The target is a bacterial DUF427 domain-containing protein.

Target sequence: MKAIWNNKVIAQSNNTVLVQGNEYFPPDSILKEYFSMTELHTTCPLKGVASYYNINVDGDENLEGAWFYPNPKPGYENISNYVAFWNGIKIEHD

Starting nanobody binder, numbered sequentially along its chain: QVQLQESGGGLVQAGGSLRLSCAASGSIFDLYLMGWYRQAPGKQRELVAHSPSGDEPTYADSVKGRFTISRDNAKNTVYLQMNSLKPEDTAVYYCNARPEEPTSNGGTYWGQGTQVTVSS

Backbone model:
């Protein structure tokens, strides 16, 4: 499984977790050089409080293009700190 | 299809006030997290304030106590009241609408921006 922005692989893993239609990548599978923290937080009633990364590949920025749950609610511990992608970031299935 | 249109920007002296408006088209207003972002020359776009559909607004530390986000559901409009303006508030201000819960097939909507210039 690969996540792609601006023709670059920004995350890759064979150990993604599918939750509610979203592929969640292990935190050690992201290329951290493309990621930066944001101050945005949103609350999912089922999963808890999401945090967000900005993505920047060679100056091409995707604001808040990735989310993760650092402290997920009970039942979602298996995706703690796992990273999912949206906002035009391409997911390629192997 | 969602369109966002900002208005109310302009030139103002330091210590002054402006009220920005963002009119939303389509049926997104009650289902979306509405927000204001800004981008100063040579800087990255940053969150200023966001208003969840059923929860208290949040603000960037740099604007707390000076800026207030509010909604008018009858007009499908979100406002940013900016008081005690400083030269460092000079930026293009963007309205943003996003689903409160992200999904892989989803994304956000942006307005075209409105210029705010604060002179000394």
């Amino acid at each position: 499984m690969k996540a792609i922005w601006n023709n670059k692989v920004i995350a890759q893993s064979n150990n993604t977790v599918l939750v509610q239609g979203n592929e969640y990548f292990p935190p050690d599978s992201i290329l951290k050089e493309y990621f930066s923290m944001t101050e945005l937080h949103t609350t999912c009633p089922l999963k808890g409080v999401a945090s967000y990364y900005n993505i920047n590949v060679d100056g091409d920025e995707n604001l808040e293009g990735a989310w993760f749950y650092p402290n997920p609610k009970p039942g979602y511990e298996n995706i703690s700190n796992y990273v999912a992608f949206w906002n035009g970031i391409k997911i390629e299935h192997d | 299809q969602v369109q966002l249109q900002e208005s109310g920007g302009g030139l103002v002296q330091a210590g002054g006030s402006l009220r920005l408006s963002c009119a939303a088209s389509g049926s997104i207003f009650d289902l979306y997290l509405m927000g204001w972002y800004r981008q100063a020359p040579g800087k990255q776009r940053e969150l200023v304030a966001h208003s969840p559909s059923g929860d208290e607004p949040t603000y960037a530390d740099s604007v707390k106590g000076r800026f207030t986000i509010s909604r008018d559901n009858a007009k499908n409009t979100v406002y940013l009241q900016m008081n005690s303006l400083k030269p460092e508030d000079t930026a293009v201000y963007y309205c943003n609408a996003r689903p409160e819960e992200p999904t892989s097939n989803g994304g956000t909507y942006w307005g075209q921006g409105t210029q705010v210039t604060v002179s000394s």

Every structure and outcome here reflects a computer prediction of the interface, not a laboratory measurement.

Problem 1: In the binder, CDR1 residue L33 grazes target L40 and T42. In CDR3, T103 brushes target N22, W67 and W86, while S104 hydrogen-bonds to target N22 through both backbone and side chain. Would L33N/T103M/S104D be a step backward?

Solution: Yes, predicted binding worsens sharply, and the starting design remains the running best. The variant has no reliable placement on the target, so its contacts cannot tell us which substitution is responsible.

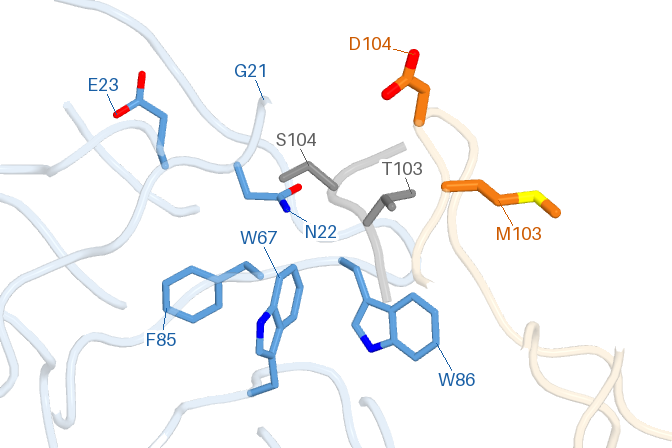
Binder S104D/T103M is overlaid on the earlier pose near target N22, W67 and W86, with old side chains gray, new ones orange and target residues blue. Only one of the repeated predictions is pictured each time, with dashes for its possible hydrogen bonds; the text follows the consensus of the predictions, so the two can differ.

Problem 2: Binder H50, in CDR2, rests against target L40. Binder T108, in CDR3, lies on target W86 and hydrogen-bonds through its backbone to target N87. If H50E/T108D were adopted, would it be worth keeping?

Solution: No, predicted binding declines steeply, and the pair is dropped. No trustworthy complex emerges. Both substitutions put a negative charge beside a largely nonpolar target side chain, where shedding water may be costly.

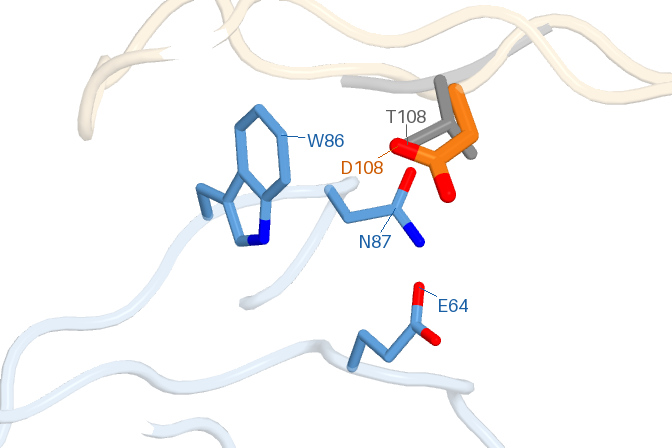
Binder T108D is overlaid on the earlier pose beside target E64, W86 and N87.

Problem 3: Binder P102, in CDR3, nestles against the aromatic rings of target Y52, W67 and W86. Compared with the running best, does the P102S version have improved binding?

Solution: No, predicted binding declines greatly, so proline stays. This substitution alone leaves the binder without a convincing position. Proline probably both stiffens the loop and offers the aromatic cluster a nonpolar surface, whereas small, polar serine does neither well.

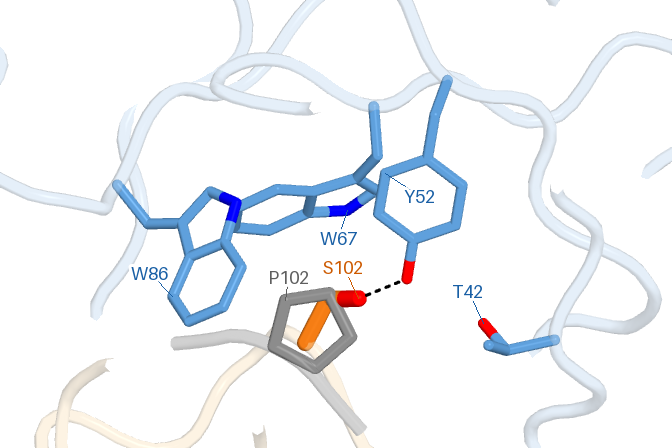
Binder P102S is shown with target Y52, W67 and W86.

Problem 4: In the binder's CDR3, T103 makes only glancing contact with target N22, W67 and W86, as G107 does with target W86 and N87. Does T103S/G107I weaken or strengthen the binder's grip?

Solution: It strengthens the predicted grip and becomes the running best. Binder S103 stays peripheral, but I107 packs against target N87. Binder T108 gains a hydrogen bond to that same asparagine, while S104 loses its side-chain bond to target N22. A closer fit around target N87 may explain the gain, although neither substitution is tested alone.

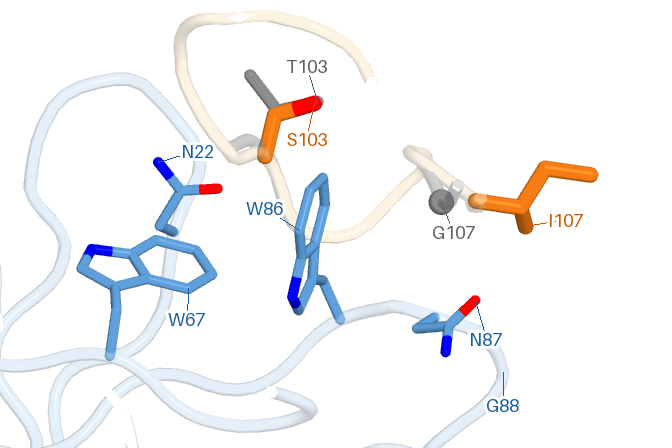
Binder T103S/G107I is shown with target N22, W67, W86 and N87.

Problem 5: Binder S104 now holds target N22 only through a backbone hydrogen bond. Is binding worse or better with S104Y?

Solution: Better, in the prediction, and the tyrosine is carried forward. Binder Y104 keeps the bond to target N22, lies against target I91 and hydrogen-bonds to that residue's backbone. Tyrosine seems to suit this spot because its ring reaches a nonpolar surface beyond serine's range while its hydroxyl finds a polar partner.

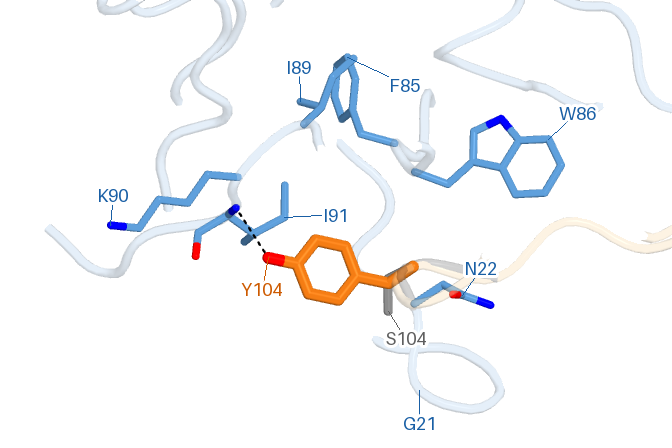
Binder S104Y is shown with target N22, F85 and I91.

Problem 6: In the running best, binder L33 leans on target L40. In CDR3, R98 packs against target Y52 and W86 and hydrogen-bonds to the former, while E100 skims target T42 and Y52. Would L33Y/R98E/E100Y be a step backward?

Solution: Yes, modelled binding becomes far worse, and the set is discarded. The binding arrangement is left uncertain. Reversing the charge at binder position 98, near acidic target E64, is a plausible cause, but the two bulky tyrosines could also interfere.

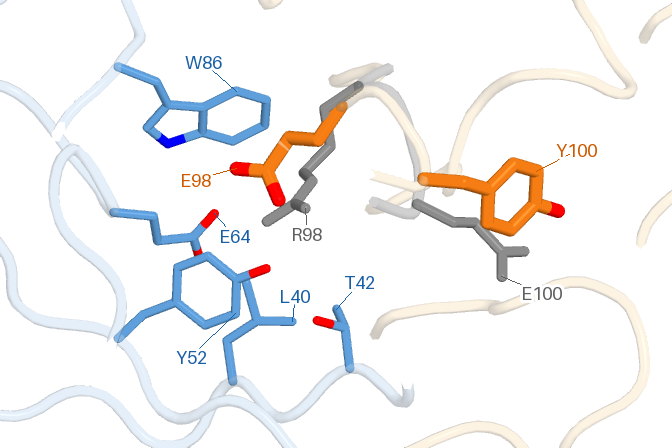
Binder R98E/E100Y is overlaid on the earlier pose near target T42, Y52, E64 and W86.

Problem 7: Binder L33 contacts target L40, binder R98 engages target Y52 and W86, and binder P102 sits against the target's aromatic cluster. Would L33I/R98S/P102N be worth keeping?

Solution: No, predicted binding falls heavily, and the running best stands. There is no dependable structure to inspect. Replacing the proline with a polar residue echoes trial 3, though losing the long arginine may matter just as much.

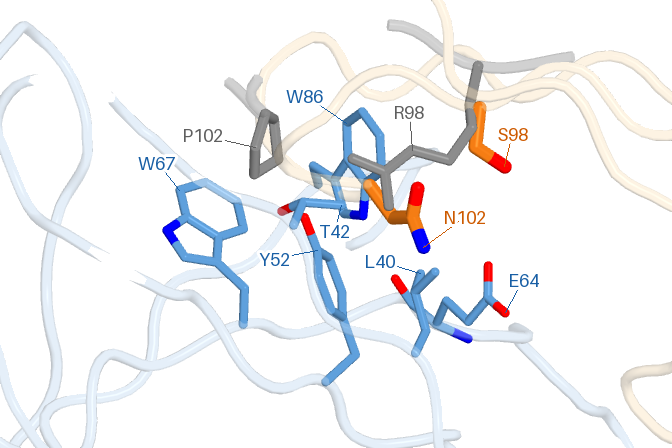
Binder R98S/P102N is overlaid on the earlier pose near target Y52, E64, W67 and W86.

Problem 8: Binder D55, in CDR2, has no lasting contact with the target. Binder T108 touches target W86 and N87, hydrogen-bonding to the latter through backbone and side chain. Does the D55Y/T108N version improve on the running best?

Solution: Yes, predicted binding improves, and both substitutions are kept. Binder Y55 reaches target T43, while N108 retains packing with target W86 and a hydrogen bond to N87. Binder P99 and P102 no longer pack against target W86, and binder G106 loses its backbone bond to target N87. The new CDR2 contact may outweigh these losses, but the two substitutions' effects cannot be separated.

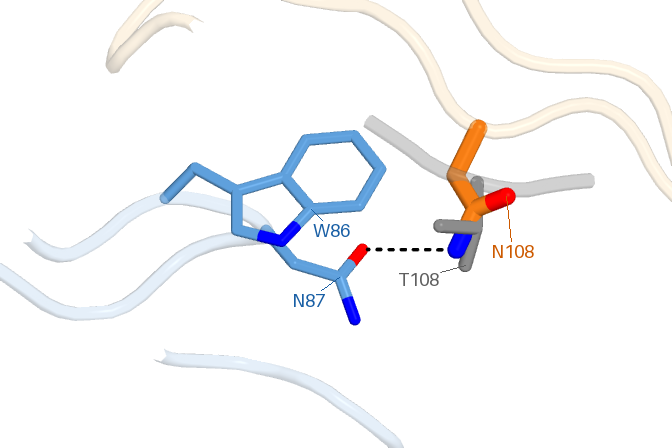
Binder T108N is shown with target W86 and N87.

Problem 9: Binder I28 in CDR1, and P52 and T58 in CDR2, make no consistent contact with the target. Does I28T/P52A/T58G weaken or strengthen the grip?

Solution: It strengthens the computed grip, giving a new running best. None of the new residues engages the target steadily either, so contacts do not explain the gain. An indirect effect on loop shape is possible.

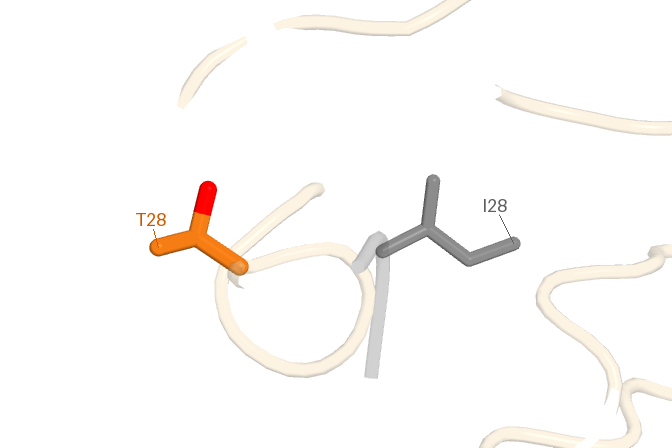
Binder I28T is shown with the old binder overlaid on the new pose and no target residue near enough to draw.

Problem 10: Binder R98 now forms a salt bridge with target E64 and lies against target W86. Is binding worse or better with R98S?

Solution: Much worse, as predicted from a variant that no longer docks convincingly, so arginine stays. Here the substitution from trial 7 acts alone. Serine has neither the charge to pair with target E64 nor the length to cover W86, which probably accounts for the loss.

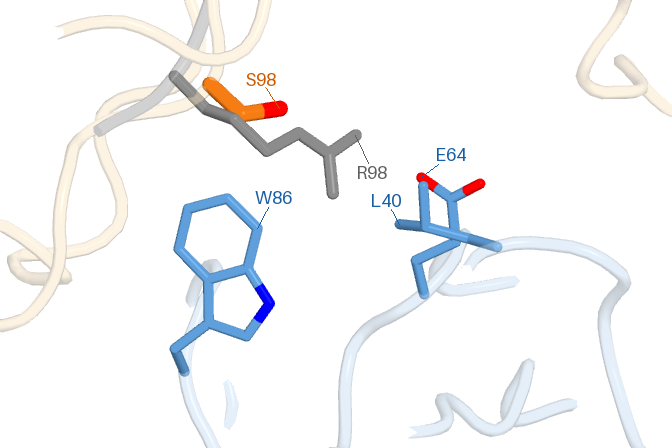
Binder R98S is overlaid on the earlier pose near target L40, E64 and W86.

Problem 11: Binder P102 currently rests on target Y52 and W67. Would P102G be a step backward?

Solution: Yes, a large one for predicted binding, and it is rejected. The binder's placement becomes unreliable. Glycine removes the ring and frees the backbone, so the loop likely loses both its packing surface and its preformed shape.

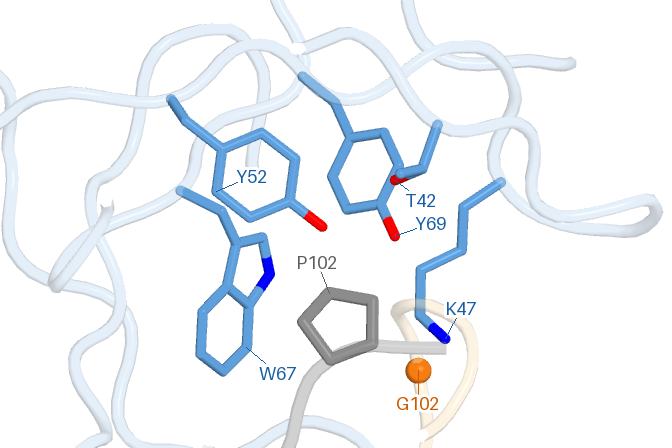
Binder P102G is overlaid on the earlier pose near target Y52, W67 and Y69.

Problem 12: Binder R98 spans target E64 and W86, while G106, also in CDR3, only brushes that tryptophan. If R98G/G106S were adopted, would it be worth keeping?

Solution: No, expected binding drops sharply, and neither is kept. No well-defined complex is found. Given trial 10, removing the arginine could be enough to explain this, leaving the effect of G106S unknown.

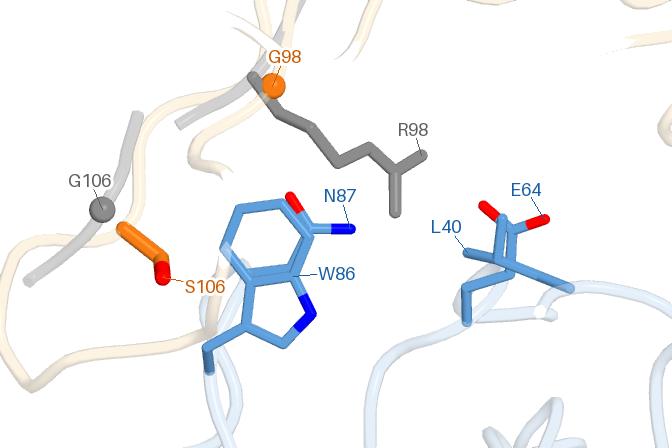
Binder R98G/G106S is overlaid on the earlier pose near target E64, W86 and N87.

Problem 13: Binder E101, in CDR3, touches target C44 and forms a salt bridge with target K47. Binder S103 grazes target N22, W67 and W86. Does the E101S/S103F version bind better than the running best?

Solution: No, modelled binding is far poorer, and the pair is set aside. Its contacts cannot be read with confidence. The loss of the charge pair, crowding by phenylalanine, or both could be responsible.

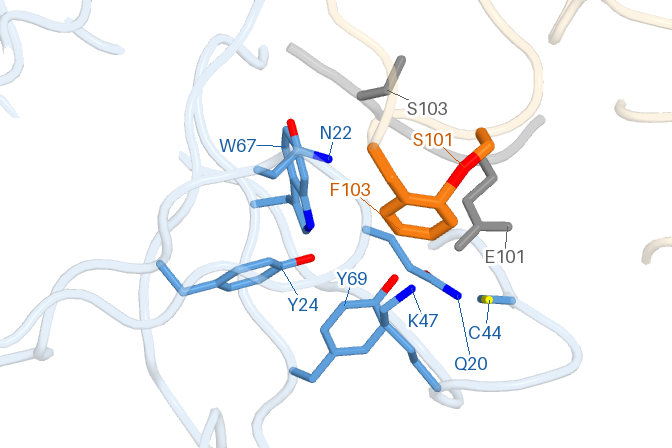
Binder E101S/S103F is shown with target N22, C44, K47 and W67.

Problem 14: The ring of binder P102 still lies against target Y52 and W67. Does P102T weaken or strengthen the grip?

Solution: It weakens the predicted grip, though less drastically than serine or glycine, and proline is retained. Binder T102 packs against target Y52, W67 and W86 and adds a hydrogen bond to Y52. Threonine's branched side chain may replace part of proline's nonpolar surface, but the extra contacts apparently cannot make up for the ring's rigidity.

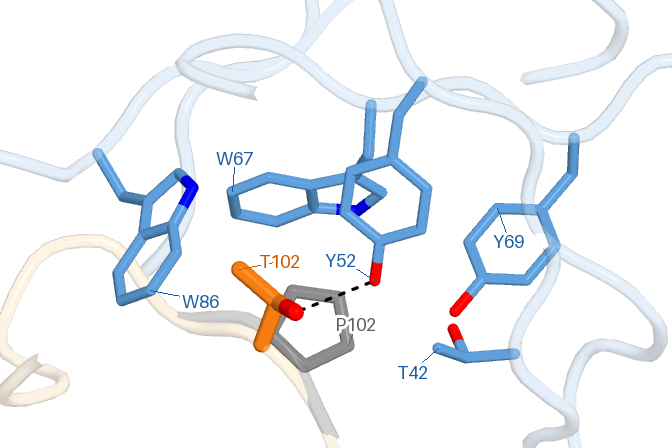
Binder P102T is shown with target Y52, W67 and W86.

Problem 15: Binder L33 now only skims target L40 and T42. Binder Y104 hydrogen-bonds to target N22 and to the backbone of target I91, against which it also packs. Is binding worse or better with L33I/Y104F?

Solution: Worse, by the prediction, so the running best is unchanged. Binder I33 settles against target T42. Binder F104 keeps the N22 bond and I91 packing on the target but, lacking a hydroxyl, loses the bond to I91. That suggests the hydroxyl matters, although L33I may contribute.

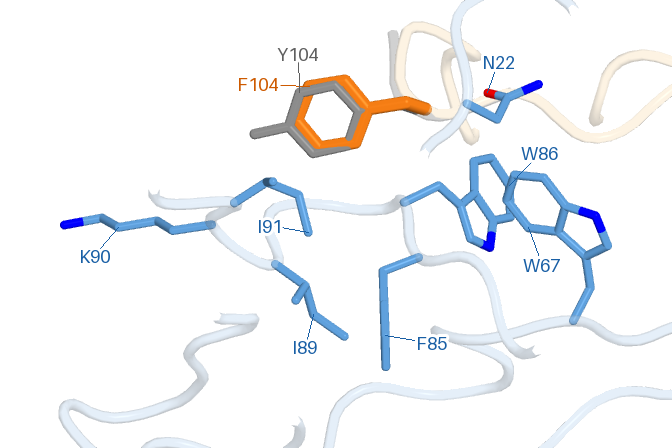
Binder Y104F is shown with target N22, F85 and I91.

Problem 16: Binder Y59, in CDR2, lightly touches target E39. Binder Y104 links target N22 and I91, and binder G106 grazes target W86. Would Y59W/Y104F/G106H be a step backward?

Solution: Yes, predicted binding worsens greatly, and the set is not adopted. Binder W59 finds no stable partner, and F104 keeps its bond to target N22 but rests on target G21 instead of I91. Binder H106 packs against target W86 and bonds backbone to backbone with target N87, while binder N108 loses its bond there. Binder R98, P102 and S103 gain contacts with target E64, W86 and N22, respectively. The interactions lost at binder positions 104 and 108 may be worth more than all these additions.

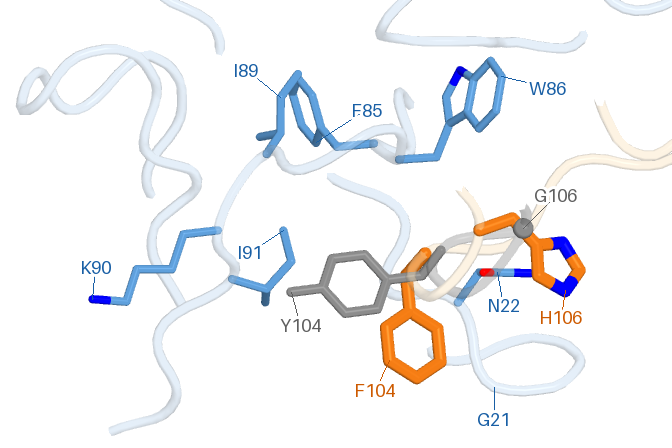
Binder Y104F/G106H is shown with target G21, N22, W86 and I91.

Problem 17: Binder Y104 holds target N22 and I91, while binder N108 lies on target W86 and hydrogen-bonds to target N87. Would Y104S/N108S be worth keeping?

Solution: No, computed binding declines steeply, and both are rejected. Binder S104 keeps only the backbone bond to target N22. Binder S108 still touches target W86 and, like G106, now bonds to target N87 through its backbone, while binder R98 gains packing with target E64. Losing the hold on target I91 likely hurts, mirroring trial 5, though N108S may share the blame.

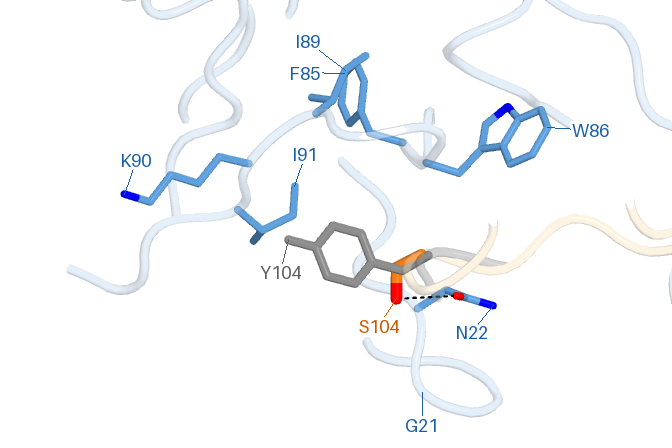
Binder Y104S is shown with target N22, F85 and I91.

The overall best is the design from trial 9, which carries I28T/P52A/D55Y/T58G/T103S/S104Y/G107I/T108N. It is predicted to bind far better than the start, with a confidently modelled interface.

Final sequence: QVQLQESGGGLVQAGGSLRLSCAASGSTFDLYLMGWYRQAPGKQRELVAHSASGYEPGYADSVKGRFTISRDNAKNTVYLQMNSLKPEDTAVYYCNARPEEPSYNGINYWGQGTQVTVSS

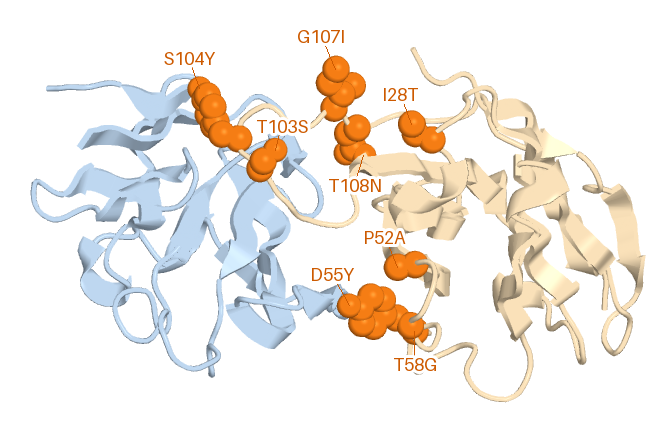
The whole final complex shows the target in pale blue and the binder in pale orange, with side chains that differ from the start as orange spheres.

For this target, the predictions favor a binder anchored by CDR3. The clearest preferences, each backed by a single substitution, are arginine at binder position 98 against target E64 and W86, proline at 102 against target Y52 and W67, and tyrosine at 104 reaching target I91. Less certain, because they are only changed alongside others, are glutamate at binder position 101 facing target K47, a small residue at 103, isoleucine at 107, asparagine at 108 beside target W86 and N87, and tyrosine at 55 on target T43.

Binder H50 and framework L47 cover target L40, while framework Y37, Q44, R45 and W110 meet the target's E61, L63 and E64 patch, though no trial tests these framework positions. The predictions argue against shortening binder R98, replacing P102 or trimming Y104, and more tentatively against adding acidic residues beside target L40, E64 and W86. They favor preserving these particular interactions over simply adding contacts.